Reshaping a nanobody interface with OsmC

The surface that this nanobody covers on the bacterial osmotically inducible protein OsmC is a patch of β-strands and adjoining loops, rich in aromatic side chains and ending in an acidic C-terminal tail.

Target sequence: MTSKVTYKGSLRTECEHLKSGNTFITDAPTDNNGKGEAFSPTDTVATALASCMLTVIGIKANQSGFMIDGAYAEVIKTMASNPRRISKLEVNLTFPKSYDDKTKKIIEHTAETCPVHYSLHPDIEKIVKFFYLDE

Starting nanobody: QVQLQESGGGLVQPGGSLRLSCAASGSISSFTYTGWYRQDPGKGRELVALIHSGGKRGYAGSVKGRFTISRDNAKNTVYLEMSSLKPEDTAVYYCNAFLSRPGLPSEQFWGQGTQVTVSS

In silico complex, binder last:
């Protein structure tokens, strides 16, 4: 059993990772009857894509002997209506150093083939951009 | 709590130059990244330029070769020197400082922004 999700009232949930006991809360967004004081459920989907990318790039970095410590991602979620859904996810990845072209290709391929990228609805437009501090 | 204050924005003709400054109330050398974002009305902020604590720099493709980021650690100030300005560079420019350390919560600070308008 992966997790337990409990409705806590006021359009908030508590999400428990059962093996670790770690928790986080969600809140409905302000444009959907919530207060917007935590991640919305669709914010967690959007954020999971970026988290997945950085995680699998970290695995590749360890295997290939390069470092990404201090890399981060900025995520832009776009919603559509009829039905209400995610229509676009943009993930802008920033890396703290320059890498040779081979390593950049590894980073970029790894990001675009991560498990969450594959698992998202194919109609979601997924845009991944890479920013390297080369100079 | 670090305070960031931008200055140097204004109205300039296409092809002109401006220098933006961002003064920090604390040491900028301690942040992992410092730099500049910009925002058009009704759009999200986009990354323009960053400088890493180790001195490496990065630029958005749209500004490469035209903009230069630098910092003066003694003055706790980050600069954006903008040349060959185009109408599409019109935006509010925000200074940002970001600290990320292993095992510790990240910290991020924004300035209030300074308007750059490129118009004939």
């Amino acid at each position: 059993m992966t997790s337990k999700v409990t409705y806590k009232g006021s359009l908030r949930t508590e999400c428990e990772h059962l093996k670790s006991g770690n928790t986080f809360i969600t809140d409905a967004p302000t444009d959907n009857n919530g207060k917007g004081e935590a991640f919305s459920p669709t914010d967690t989907v959007a954020t999971a894509l970026a988290s997945c990318m950085l995680t699998v790039i970290g695995i590749k970095a360890n295997q290939s002997g390069f470092m990404i410590d201090g890399a981060y991602a900025e995520v832009i979620k776009t919603m559509a209506s009829n039905p209400r859904r995610i229509s676009k996810l943009e993930v802008n990845l920033t890396f703290p150093k320059s890498y040779d072209d081979k390593t950049k290709k590894i980073i970029e391929h790894t990001a675009e083939t991560c498990p969450v990228h594959y698992s998202l609805h194919p109609d979601i437009e997924k845009i991944v951009k890479f920013f390297y501090l080369d100079e | 709590q670090v305070q960031l204050q931008e200055s140097g924005g204004g109205l300039v003709q296409p092809g002109g130059s401006l220098r933006l400054s961002c003064a920090a109330s604390g040491s900028i050398s301690s942040f992992t990244y410092t730099g500049w974002y910009r925002q058009d009305p009704g759009k999200g902020r986009e990354l323009v330029a960053l400088i890493h604590s180790g001195g490496k720099r990065g630029y958005a493709g749209s500004v490469k070769g035209r903009f230069t980021i630098s910092r003066d650690n003694a003055k706790n100030t980050v600069y954006l020197e903008m040349s060959s300005l185009k109408p599409e560079d019109t935006a509010v420019y925000y200074c940002n400082a970001f600290l990320s350390r292993p095992g510790l919560p990240s910290e991020q600070f924004w300035g209030q922004g300074t308007q750059v308008t490129v118009s004939s």

Residues are numbered sequentially along each chain, not by an antibody scheme. All structures and outcomes are computed predictions, not measurements.

At the start, binder Tyr33 in CDR1 hydrogen-bonds to the backbone of target Gly70 and rests against Tyr72, Thr94, Pro96 and Leu133. From the binder framework, Tyr37 hydrogen-bonds to target Tyr72 and Glu74, and Leu47 meets target Phe131. CDR2 follows the tail, while Phe98 in CDR3 leans on target Tyr72. Each mutant carries edits to the binder and is compared with the parent sequence, the best design so far.

Incorporating Gly58→Ser/Tyr59→Phe is predicted to reduce affinity sharply. In the parent's CDR2, Gly58 grazes target Phe131, Tyr132 and Leu133, and Tyr59 lies against target Glu135. The mutant cannot be placed reliably. Serine may crowd a space suited to glycine, although the lost tyrosine hydroxyl could also matter.

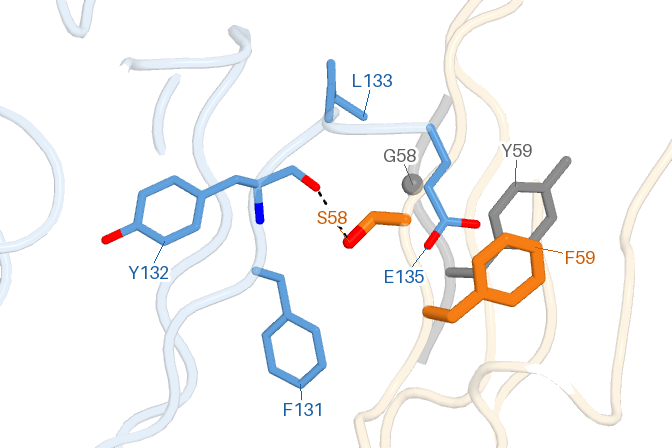
Gly58→Ser/Tyr59→Phe near target Phe131, Leu133 and Glu135, with old side chains gray, new ones orange and target residues blue. These views use one predicted model apiece and draw its polar contacts as dashes; only those that persist from model to model count as bonds in the text.

With Leu50→Ile/Gly58→Gln, the complex is expected to form much less readily. Binder Leu50 in CDR2 normally covers target Phe131 and Leu133, but no dependable arrangement emerges here. Isoleucine branches closer to the backbone and glutamine adds bulk, so either could spoil the fit.

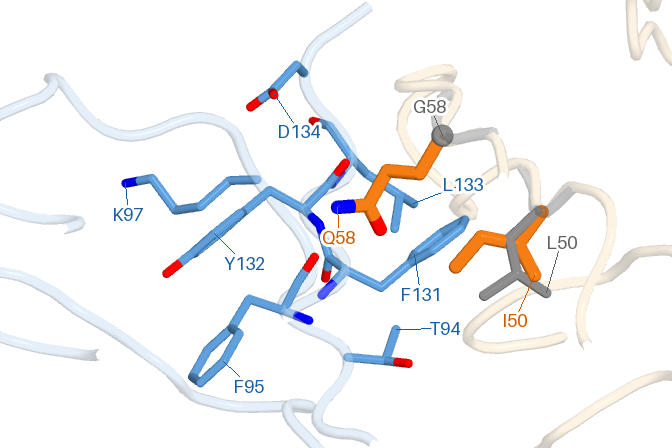
Leu50→Ile/Gly58→Gln, overlaid on the parent pose, near target Phe131, Tyr132 and Leu133.

There is reason to expect that His52→Asn/Lys56→Ile makes binding stronger. In CDR2, His52 rests against target Pro96 and Leu133; Asn52 keeps the leucine contact and hydrogen-bonds to the Pro96 backbone. Where Lys56 only brushes the target, Ile56 settles against its Leu133 and Asp134, and binder Tyr33 now reaches target Phe95. Either edit may supply the gain, and this mutant becomes the parent sequence.

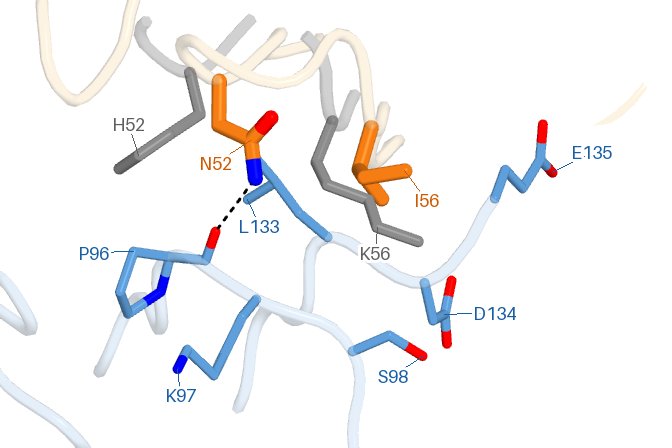
His52→Asn/Lys56→Ile beside target Pro96, Leu133 and Asp134.

When Asn52→His/Leu99→Asp is put into the binder, predicted affinity falls steeply. His52 touches target Pro96 but gives up the hydrogen bond and the Leu133 contact, and binder Tyr33 loses target Phe95. A new hydrogen bond from binder Ser100 to the target Gly70 backbone apparently cannot compensate. CDR3 position 99 makes no lasting contact either way, though its new charge could act indirectly.

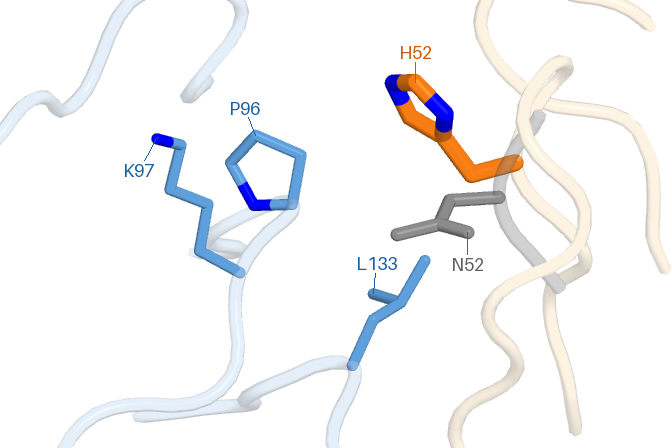
Asn52→His beside target Pro96, Lys97 and Leu133.

Against the parent sequence, the Ile51→Met/Ser100→Phe mutant is predicted to be the weaker binder. CDR2 position 51 loses its faint contact with target Leu133. In CDR3, Phe100 lies against target Asp69 and Gly70, where serine only skims Gly70, but binder Phe98 leaves target Tyr72. That aromatic contact may be worth more than its replacement.

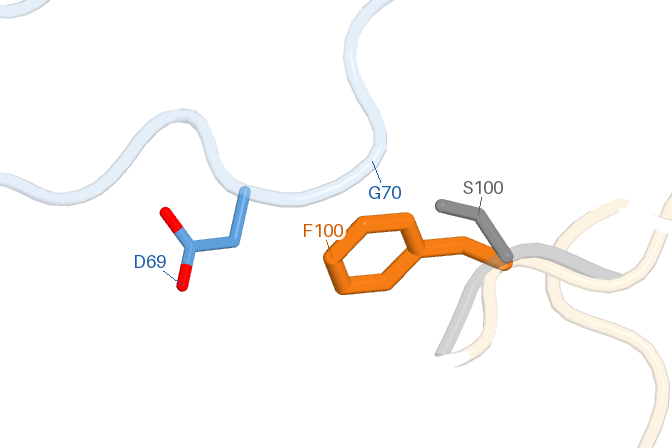
Ser100→Phe beside target Asp69 and Gly70.

The Arg57→Leu/Ser100→Pro mutant, as modelled, greatly underperforms the parent sequence. Arg57 in CDR2 ordinarily pairs its backbone with that of target Asp134 and Glu135. Leucine could in principle do likewise, so contacts alone do not explain why no credible complex appears. Proline might distort CDR3.

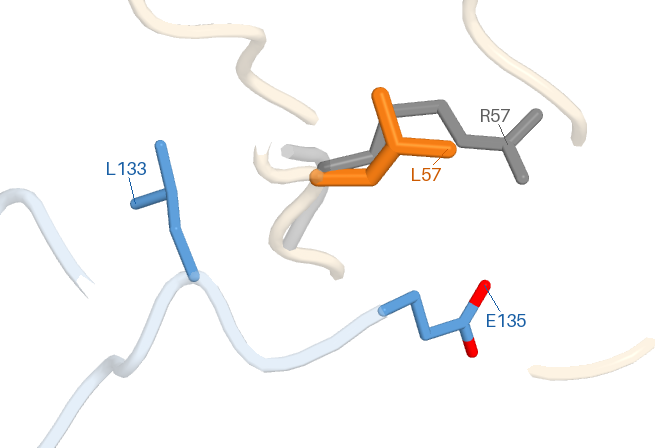
Arg57→Leu, overlaid on the parent pose, near target Leu133 and Glu135.

Incorporating Arg57→Val/Phe98→Trp is predicted to cut affinity severely, leaving the binding geometry uncertain. Branched valine might disturb the backbone pairing with the target's tail, or tryptophan might be too large for the place that Phe98 occupies beside target Tyr72.

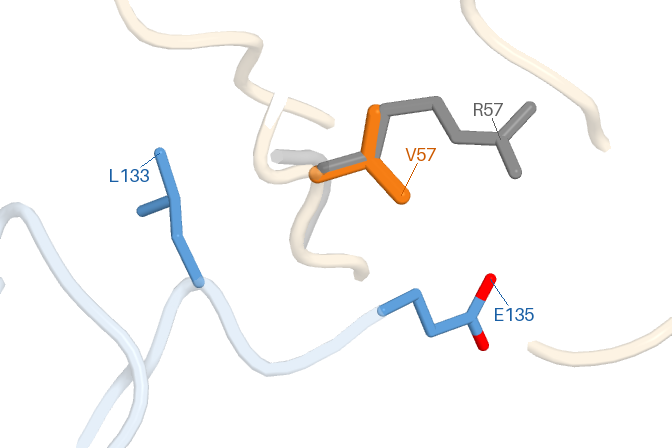
Arg57→Val, overlaid on the parent pose, near target Leu133 and Glu135.

With Leu50→Ile/Ile51→Phe, the complex is expected to form far less readily. In the parent, Leu50 covers target Phe131 and Leu133, and Ile51 just reaches the latter; the mutant's contacts are unresolved. Both positions stay hydrophobic, which suggests that shape matters in this part of CDR2.

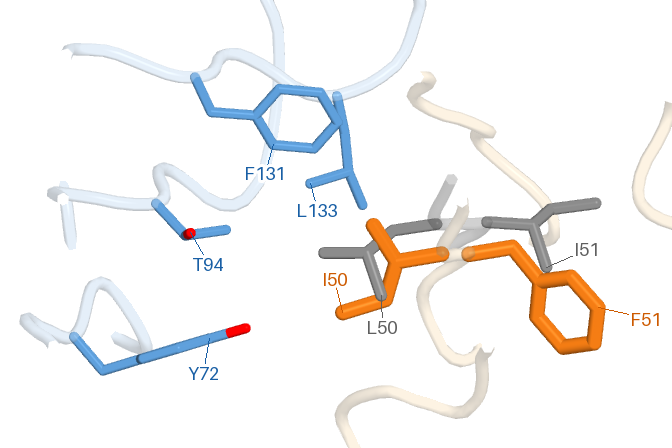
Leu50→Ile/Ile51→Phe near target Tyr72, Phe131 and Leu133.

There is reason to expect that Tyr33→Trp/Gly58→Ala makes binding much weaker. Binder Tyr33 nests among target Tyr72, Thr94, Phe95, Pro96 and Leu133, where an indole may not fit. Even a methyl at position 58 might crowd the target's tail. Without a trustworthy complex, both ideas remain conjecture.

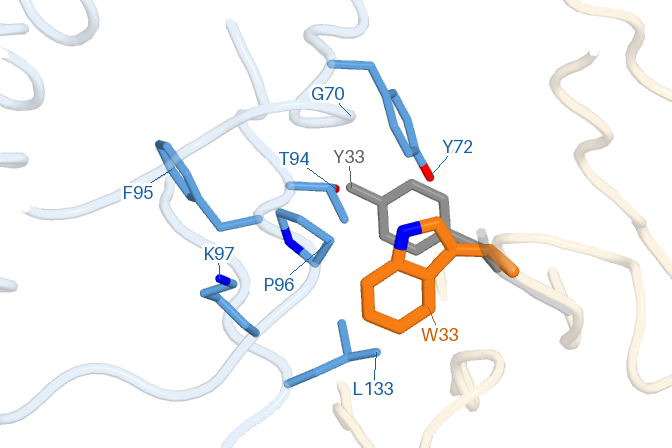
Tyr33→Trp, overlaid on the parent pose, among target Tyr72, Pro96 and Leu133.

When Leu50→Arg/Tyr59→Glu enters the binder, computed affinity drops sharply, and no clear binding mode remains. Arginine would bring charge to the nonpolar target pair Phe131 and Leu133, while glutamate would replace a ring resting on target Glu135 with a potentially repulsive acid.

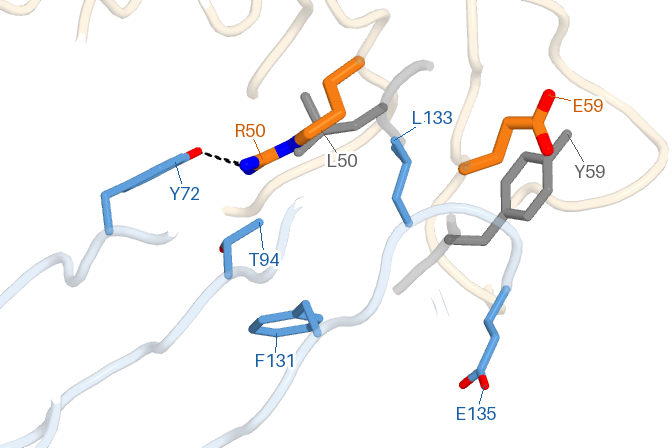
Leu50→Arg/Tyr59→Glu near target Phe131, Leu133 and Glu135.

Compared with the parent sequence, Tyr33→Asn/Tyr59→Lys is predicted to give a far weaker binder. Its position on the target is unsettled. Lysine might seem a good partner for target Glu135, but the edits remove the ring lying there as well as the ring between target Tyr72 and Pro96.

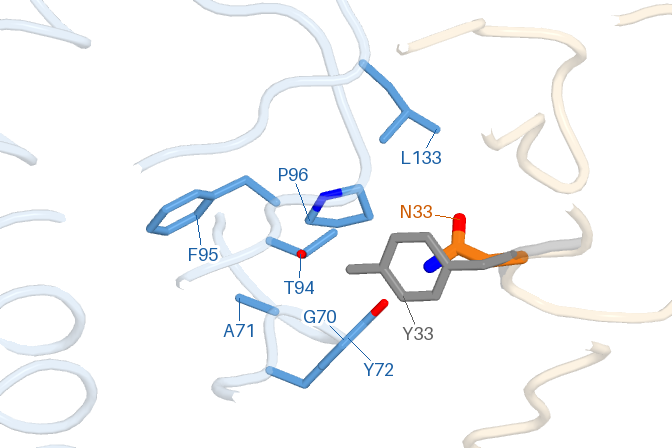
Tyr33→Asn, overlaid on the parent pose, among target Gly70, Tyr72 and Pro96.

The Tyr33→Asn/Asn52→Asp mutant falls far short of the parent sequence in the prediction and finds no convincing placement. Asn33 is probably too small to fill the ring's space. Aspartate's side chain, unlike asparagine's, cannot donate a hydrogen bond to the carbonyl of target Pro96.

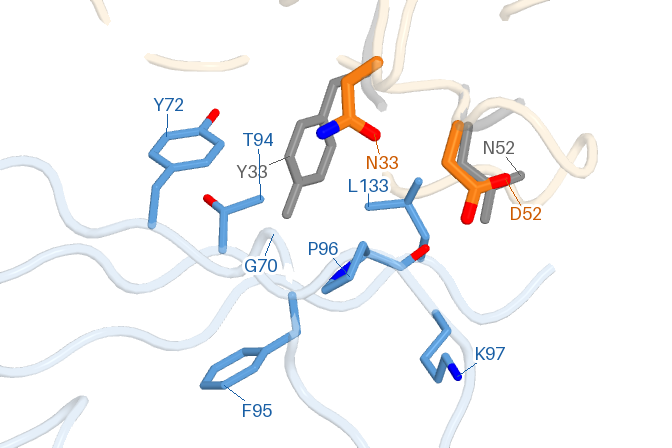
Tyr33→Asn/Asn52→Asp, overlaid on the parent pose, near target Tyr72, Pro96 and Leu133.

Incorporating Tyr33→Asn/Ile56→Asp is expected to lower affinity greatly. The new contacts cannot be assigned, but besides losing the ring, the binder trades a side chain lying against target Leu133 and Asp134 for a charge that the acidic tail may repel.

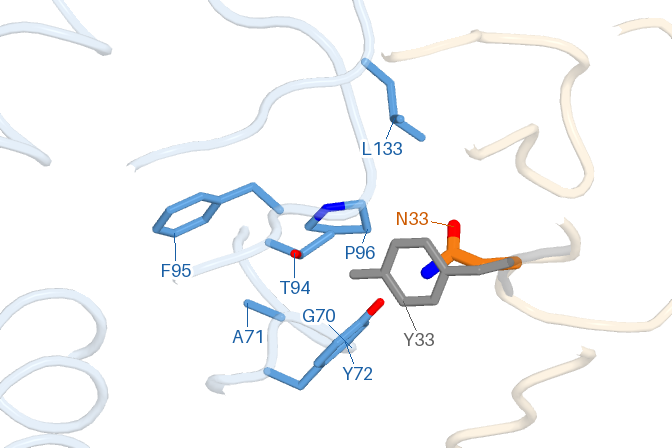
Tyr33→Asn among target Tyr72, Phe95 and Pro96.

With Thr32→Asn/Tyr33→Phe, the modelled complex forms much less readily and has no reliable geometry. Binder Thr32 in CDR1 only brushes target Gly70 and Pro96, but may help shape its own loop. Phenylalanine keeps the ring while dropping the hydroxyl, the likely partner of target Gly70. This pair alone cannot separate the effects.

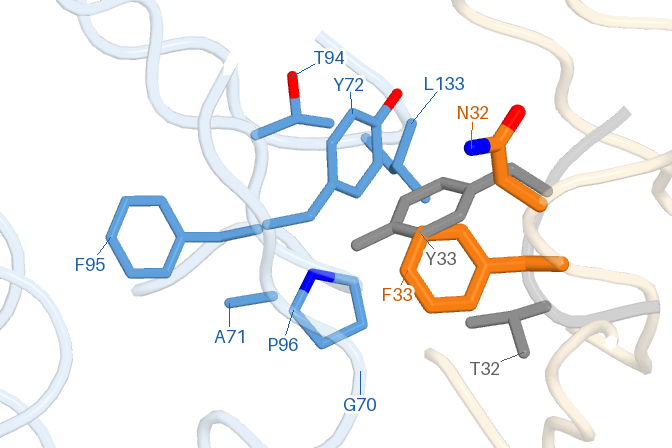
Thr32→Asn/Tyr33→Phe near target Gly70, Tyr72 and Pro96.

There is reason to expect that Ile51→Met/Gly58→Leu makes binding far weaker. Both original residues lightly touch the target around Leu133, and the mutant has no well-defined placement. As with serine, glutamine and alanine, position 58 may lack room for a side chain or need glycine's flexibility.

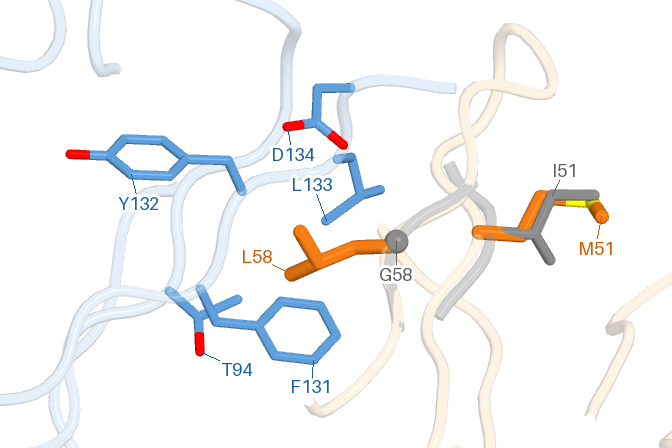
Ile51→Met/Gly58→Leu, overlaid on the parent pose, near target Phe131, Tyr132 and Leu133.

When the binder takes on Tyr33→Trp/Arg57→His, predicted affinity plunges. No dependable structure shows why. Tryptophan may again overfill the site beside target Pro96, or histidine may unsettle the backbone pairing with target Asp134 and Glu135.

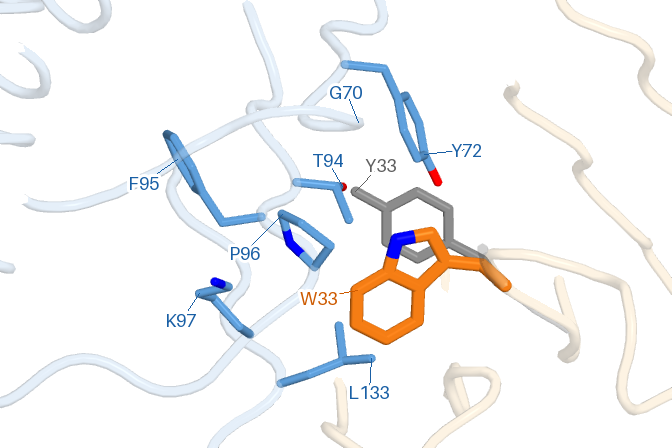
Tyr33→Trp, overlaid on the parent pose, among target Tyr72, Phe95 and Pro96.

Against the parent sequence, the Tyr33→Phe/Ile56→Arg mutant is predicted to be the stronger binder. Phe33 loses contact with target Gly70, hydrogen bond included, but keeps the ring's other neighbours. Arg56 replaces isoleucine's packing with hydrogen bonds to the backbone of target Leu133 and Asp134, and its charge may suit the acidic tail. Binder Leu50 slips away from target Leu133. The hydroxyl thus seems dispensable here, casting suspicion on the earlier Thr32→Asn. Both new edits are kept.

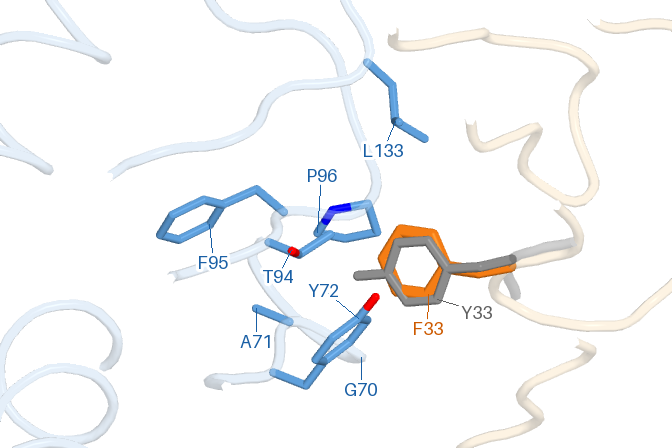
Tyr33→Phe among target Gly70, Tyr72, Pro96 and Leu133.

The best design overall carries Tyr33→Phe/His52→Asn/Lys56→Arg. Its interface is confidently modelled, and it is predicted to bind far better than the starting nanobody.

Final sequence: QVQLQESGGGLVQPGGSLRLSCAASGSISSFTFTGWYRQDPGKGRELVALINSGGRRGYAGSVKGRFTISRDNAKNTVYLEMSSLKPEDTAVYYCNAFLSRPGLPSEQFWGQGTQVTVSS

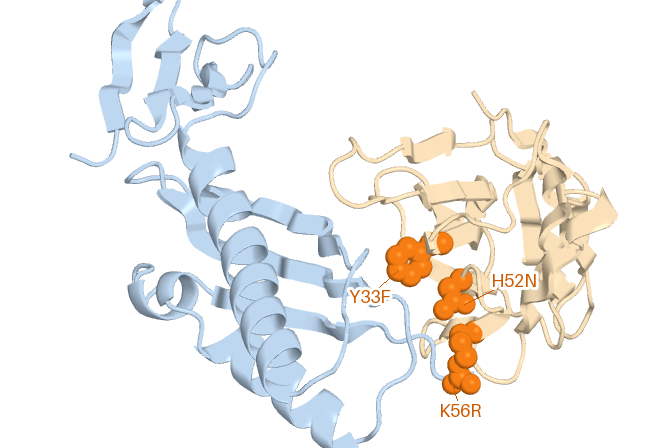
The final complex, with the target pale blue, the binder pale orange and side chains that differ from the start as orange spheres.

For this target, the predictions favor a six-membered aromatic ring at binder position 33, seated among target Tyr72, Thr94, Phe95, Pro96 and Leu133. They also favor hydrogen-bond donors facing the target backbone: compact Asn52 at Pro96 and long Arg56 at the tail, beside the backbone pairing of binder Arg57. Binder Tyr37 adds polar contacts, Leu47 and Leu50 cover target Phe131, and binder Tyr59 and Phe98 supply flanking rings.

Because the edits come in pairs, individual effects remain inferences. With that caution, the predictions favor keeping binder Thr32, Leu50, Ile51, Arg57 and Gly58, and avoiding tryptophan or asparagine at position 33 and acidic side chains at 52, 56 and 59.